# Shaping a minibinder against ArfGAP with dual PH domains 2

The target is ArfGAP with dual PH domains 2, an amniote protein, shown here as what may be a single domain.

Target: MGDRERNKKRLLELLRAAGTGNARCADCGAADPDWASYKLGVFICLHCSGVHRNFPDISRVKSVRLDFWEDGLVEFMTHNGNLRAKAKYEARVPAFYYIPQASDCLVLKEQWIRAKYERQEFMADGKNISLTV

Starting 86-residue binder: GEEEEFREELRALEEFIEKQIERLEENFSPEEVEKAKQLLEEYFKKFLSLNSSSRNRRKRREFKKEFPSLSEYLDFILREIRELLQ

A model of the two together, with the target as the first chain:
């Protein structure tokens, strides 16, 4: 089994690993995500991956099934994943805040995705990005 | 074209408002929800006033300077709701 096939198998196993949250898109909850951000450490669905492409300084995406994954990136995903990302990027989501679902339109998903990762509005480190202007 | 793009944005804003109201109703008092509904209605009407007619072209251009995409307007609305409910 070559390195490409081995690393694809490792990622597919990560997608199904219990206790990781990786079986659902990190952003909208869609089942069986097949894309990943190798900068943020999240597994995401096709539609949300399209949004991530709009801010490449923060997020870079690859297809789990179709792209080549080097060992270092697979290890990065192993040490991160959706549950860890949720604890980091969704630590303080206000109760009023609607969180998009898989069936919602892309504009709602884009607002949510940018708030989490580009603006980092919900981080636990006390940075409150509630801009008044 | 431009008219179809506006209609698509309007549909997205309507969907956002509907979902946002449902979320508010789950977690906040009827009084708080009513205040937030009035705020959401105000910003919906503001967006609606930017329809694609030629009379509104300058208004729409100024609006796009502050909110280059609809997602940024949604983010602004969410920040306004946060301030209202503090």
């Amino acid at each position: 089994m070559g390195d490409r096939e081995r690393n694809k198998k490792r990622l597919l196993e990560l997608l199904r690993a219990a206790g990781t949250g990786n079986a659902r898109c990190a952003d909208c909850g869609a089942a069986d995500p097949d894309w990943a951000s190798y900068k943020l450490g999240v597994f995401i669905c096709l539609h949300c991956s399209g949004v991530h492409r709009n801010f490449p300084d923060i997020s870079r995406v690859k297809s789990v099934r179709l792209d080549f994954w080097e060992d270092g990136l697979v290890e990065f995903m192993t040490h991160n994943g959706n549950l860890r990302a949720k604890a980091k990027y969704e630590a303080r989501v206000p109760a009023f805040y609607y969180i998009p679902q898989a069936s919602d339109c892309l504009v709602l998903k884009e607002q949510w995705i940018r708030a989490k990762y580009e603006r980092q509005e919900f981080m636990a480190d006390g940075k409150n990005i509630s801009l008044t202007v | 074209g431009e008219e179809e793009e506006f209609r698509e944005e309007l549909r997205a804003l309507e969907e956002f408002i509907e979902k946002q109201i449902e979320r508010l109703e789950e977690n906040f008092s009827p009084e708080e929800v009513e205040k937030a509904k009035q705020l959401l209605e105000e910003y919906f009407k503001k967006f609606l006033s930017l329809n694609s007619s030629s009379r509104n072209r300058r208004k729409r251009r100024e609006f796009k300077k502050e909110f280059p995409s609809l997602s940024e307007y949604l983010d602004f609305i969410l920040r306004e709701i946060r301030e209202l409910l503090q």

The target's site includes an aromatic loop (F96, Y97, Y98), a helical patch (V107, L108, Q111) and charged neighbours (D104, R119, E121). The binder meets it mainly with helices 1 and 4.

All structures and binding effects here come from computation, not measurement. Each candidate is built on and compared with the reference, the best design so far. Changes always refer to binder residues.

## Q20W and I81F

Is binding gained or reduced with Q20W and I81F?

Prediction: Greatly reduced. On helix 1, Q20 hydrogen-bonds to the backbone of target F96 and Y98; tryptophan merely rests against that loop. Binder F81, like isoleucine, touches F96. The lost bonds may matter, but neither change is isolated.

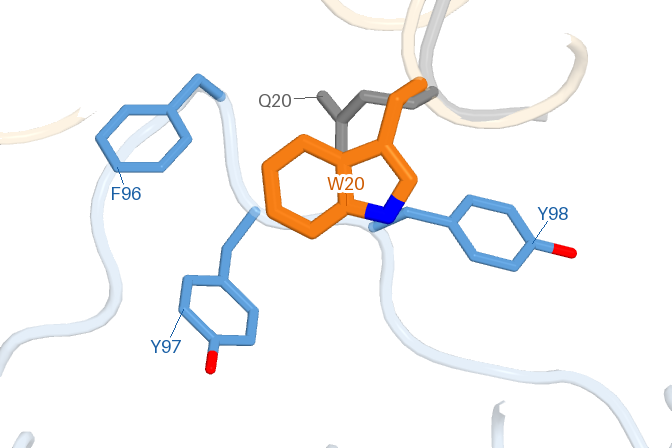
Q20W beside target F96, Y97 and Y98, with the old side chain gray, the new one orange and target residues blue. Throughout, dashed lines are the polar contacts of just the one model drawn; the text follows the consensus of the predictions, so the two can differ.

## L74E

Does L74E tend to improve or spoil binding?

Prediction: It spoils it badly. L74, on helix 4, nestles against target V107, L108 and Q111. With glutamate, no reliable placement emerges, probably because burying a charge on this largely nonpolar patch is costly.

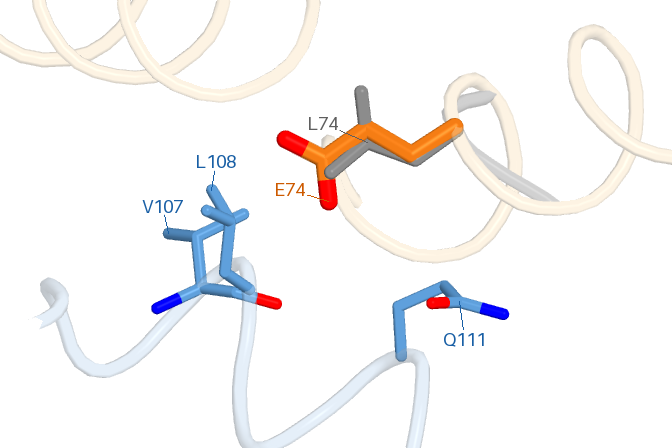
L74E, overlaid on the earlier pose, near target V107, L108 and Q111.

## D75G

Is the D75G candidate likely to gain or lose affinity?

Prediction: Likely to gain. Helix 4's D75 forms a salt bridge with target R119 but also sits near the acidic E121. Glycine only grazes target Q111 and R119, while binder R79 settles against E121. Relieving repulsion may outweigh the lost bridge. D75G is carried forward.

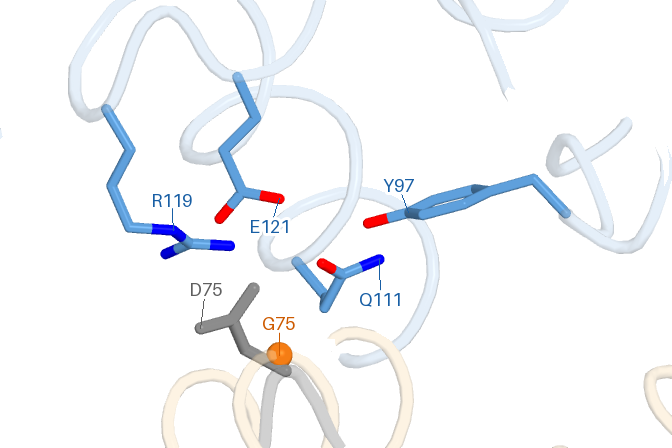
D75G with target Y97, Q111, R119 and E121.

## L70M and L74I

Are L70M and L74I positive, negative or null for affinity?

Prediction: Positive, most likely. On helix 4, methionine keeps leucine's contact with target V107, while I74 retains only Q111. Binder R23 regains a backbone bond to target Y97, lost with D75G. Both positions stay hydrophobic, though neither can take sole credit. Both changes join the reference.

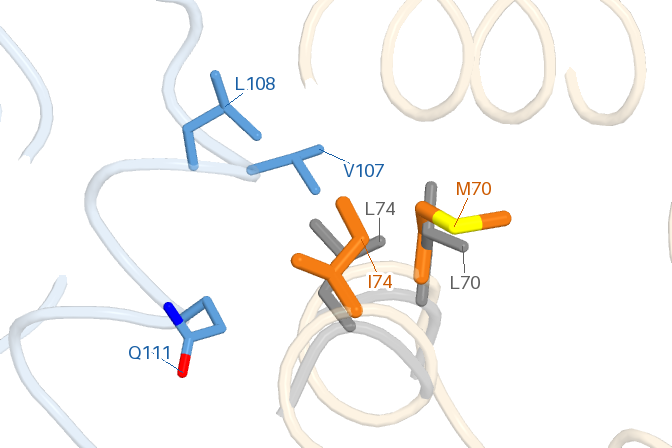
L70M and L74I with target V107, L108 and Q111.

## F28Y

Would F28Y make binding worse or better?

Prediction: Neither. Binder loop residue F28 lies against target A95 and F96. Tyrosine does too, adding a hydrogen bond to F96's backbone that perhaps only replaces one to water. F28 stays.

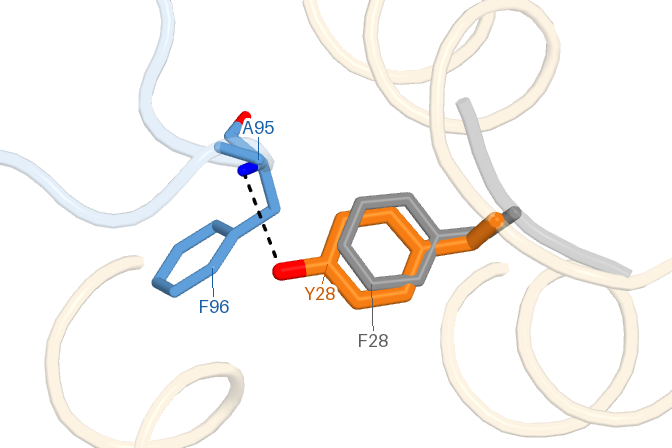
F28Y beside target A95 and F96.

## Q20F

Is binding gained or reduced with Q20F?

Prediction: Sharply reduced. Phenylalanine touches target F96 but cannot make glutamine's backbone bonds to F96 and Y98. This lone change suggests that the loop needs a polar partner here more than another ring.

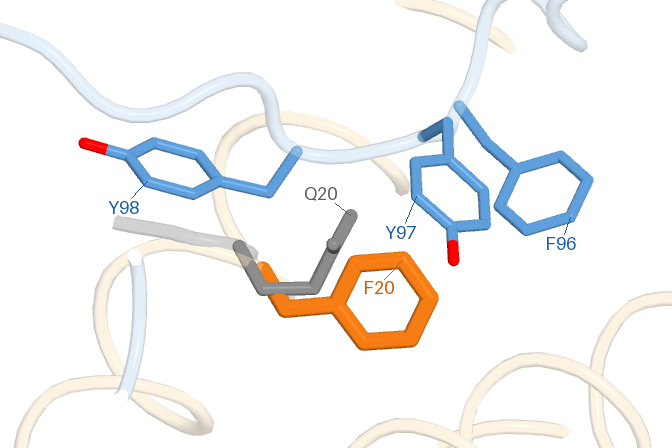
Q20F beside target F96, Y97 and Y98.

## F28M, E72D and L84A

Do F28M, E72D and L84A tend to improve or spoil binding?

Prediction: They tend to improve it. Methionine preserves the contacts with target A95 and F96. Positions 72 and 84, on helix 4, have no lasting target contact before or after. The contacts leave the gain unexplained, and all three changes are carried forward.

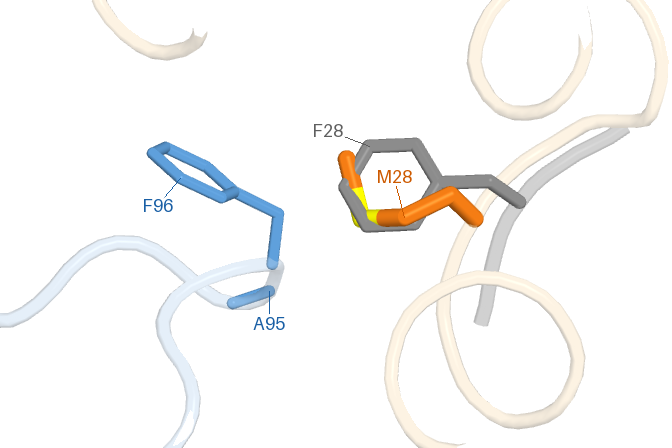
F28M beside target A95 and F96.

## R23M

Is R23M likely to gain or lose affinity?

Prediction: Likely neither. Helix 1's R23 lies along the target's aromatic loop, bonding to the backbone of A95 and Y97. Methionine keeps only contact with Y97 and Y98, so those bonds seem dispensable. The reference keeps R23.

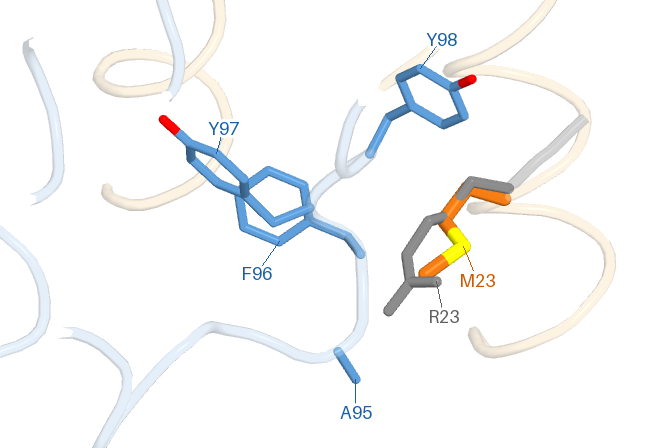
R23M with target A95, F96, Y97 and Y98.

## R82G

Is R82G positive, negative or null for affinity?

Prediction: Null, most likely. R82, on helix 4, touches target P94 and F96 and bonds to E121's backbone. Glycine just brushes F96, but binder L78 now reaches that ring, possibly compensating. R82 remains.

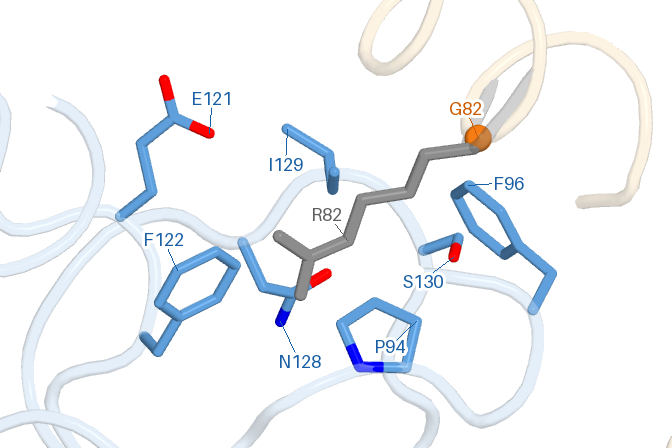
R82G with target P94, F96 and E121.

## Q20K, L78V and R79H

Would Q20K, L78V and R79H make binding worse or better?

Prediction: Much worse. In the reference, Q20 bonds to the target's loop, while on helix 4, L78 meets target Y97 and Q111 and R79 forms a salt bridge with E121. The candidate has no dependable binding pose, so blame cannot be assigned.

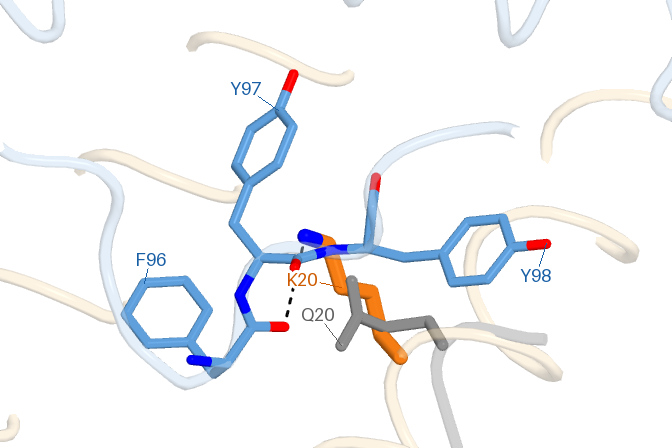
Q20K near target F96, Y97 and Y98.

## A12V, Q20M and G75L

Is binding gained or reduced with A12V, Q20M and G75L?

Prediction: Greatly reduced. Helix 1's V12 touches target V107, as alanine does. L75 reaches well beyond glycine, meeting target Q111, R114, A115 and R119. M20 touches Y98 but loses glutamine's backbone bonds, a plausible cause, although the added bulk could also contribute.

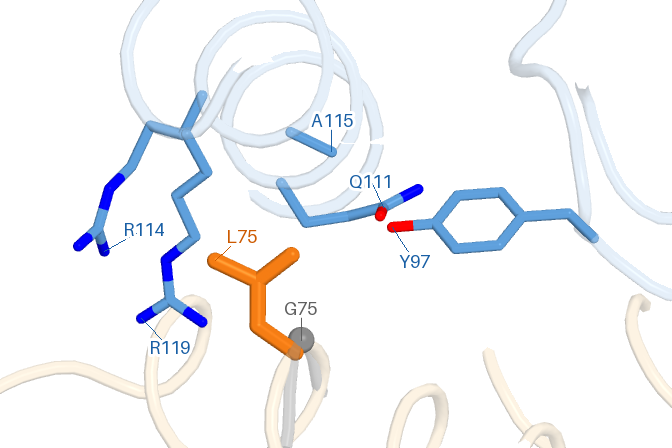
G75L with target Q111, R114, A115 and R119.

## M28V, R79K and R82N

Do M28V, R79K and R82N tend to improve or spoil binding?

Prediction: They seem to do neither. V28 and N82 keep contact with target F96 but give up A95 and P94, respectively. Both arginines' links to target E121 vanish, suggesting that these are optional. The reference stands.

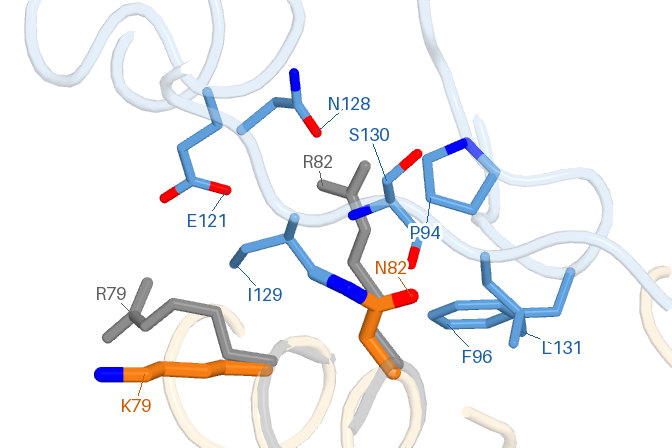
R79K and R82N near target P94, F96 and E121.

## K19G, Q20N and L78K

Is a candidate with K19G, Q20N and L78K likely to gain or lose affinity?

Prediction: Likely to lose a great deal. Glycine removes K19's salt bridge from helix 1 to target D104. Asparagine, shorter than glutamine, makes neither backbone bond. K78 adds hydrogen bonds to target Q111 and Y98's backbone, but puts charge in leucine's place. Any of these could be costly.

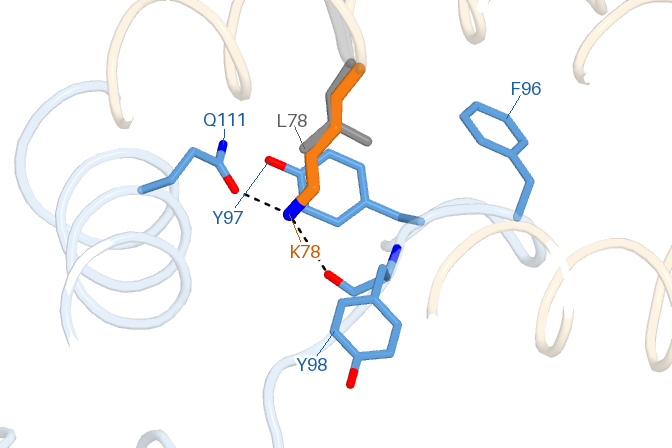
L78K among target F96, Y97, Y98 and Q111.

## M28G and L78R

Are M28G and L78R positive, negative or null for affinity?

Prediction: Strongly negative, most likely. Glycine abandons methionine's contacts with target A95 and F96. R78 hydrogen-bonds to target Y97, Y98 and Q111, yet those bonds may not repay burying a charge and uncovering the loop.

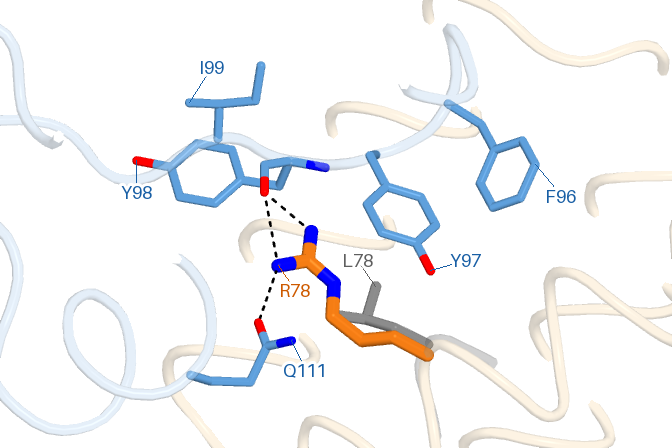
L78R among target F96, Y97, Y98 and Q111.

## F16L and L78F

Would F16L and L78F make binding worse or better?

Prediction: Worse. On helix 1, L16 still touches target L108 with a smaller side chain. F78 keeps leucine's partners and adds target F96. The contacts offer no clear explanation, though either shape may fit less snugly.

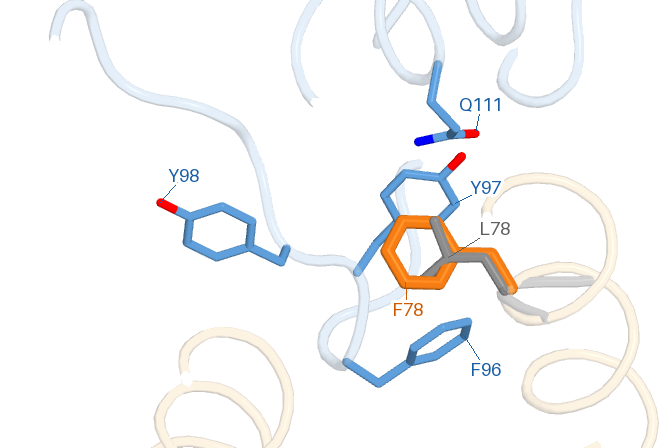
L78F among target F96, Y97, Y98 and Q111.

## R23W

Is binding gained or reduced with R23W?

Prediction: Neither; it is about the same. Tryptophan keeps arginine's bond to target A95's backbone and its contact with F96 and Y98, but loses Y97. As with methionine, a long or bulky side chain seems sufficient. R23 stays.

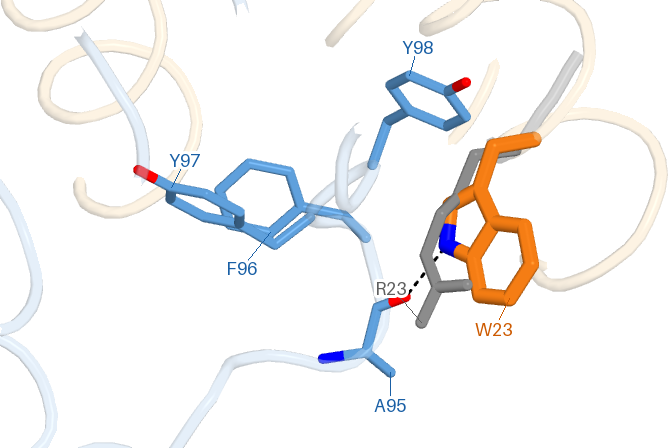
R23W with target A95, F96, Y97 and Y98.

## The final design

The best design carries F28M, L70M, E72D, L74I, D75G and L84A. Its modelled interface is confident, and it is predicted to bind far better than the start.

Final binder: GEEEEFREELRALEEFIEKQIERLEENMSPEEVEKAKQLLEEYFKKFLSLNSSSRNRRKRREFKKEFPSMSDYIGFILREIREALQ

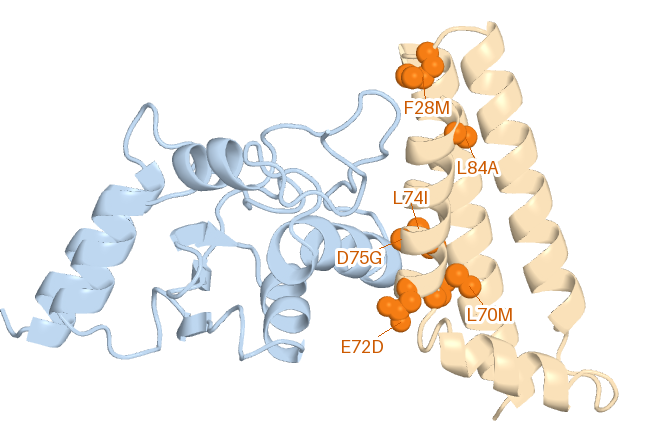
The final complex, with the target pale blue, the binder pale orange and changed side chains as orange spheres.

## What this target wants

The predictions favor glutamine at binder position 20, bonding to the backbone of target F96 and Y98. Every candidate replacing it fares far worse, though only Q20F is tested alone.

They also favor hydrophobic side chains at binder positions 70 and 74, facing the target's helical patch, and glycine over aspartate at 75. Avoid glutamate at 74. Leucine looks safest at 78, facing target Y97 and Q111, although every alternative comes with other changes. The same caution applies to keeping binder F16 and K19.

Binder positions 23, 79 and 82 appear tolerant, and 28 accepts several side chains that cover target F96. Extra contacts alone do not promise better predicted binding.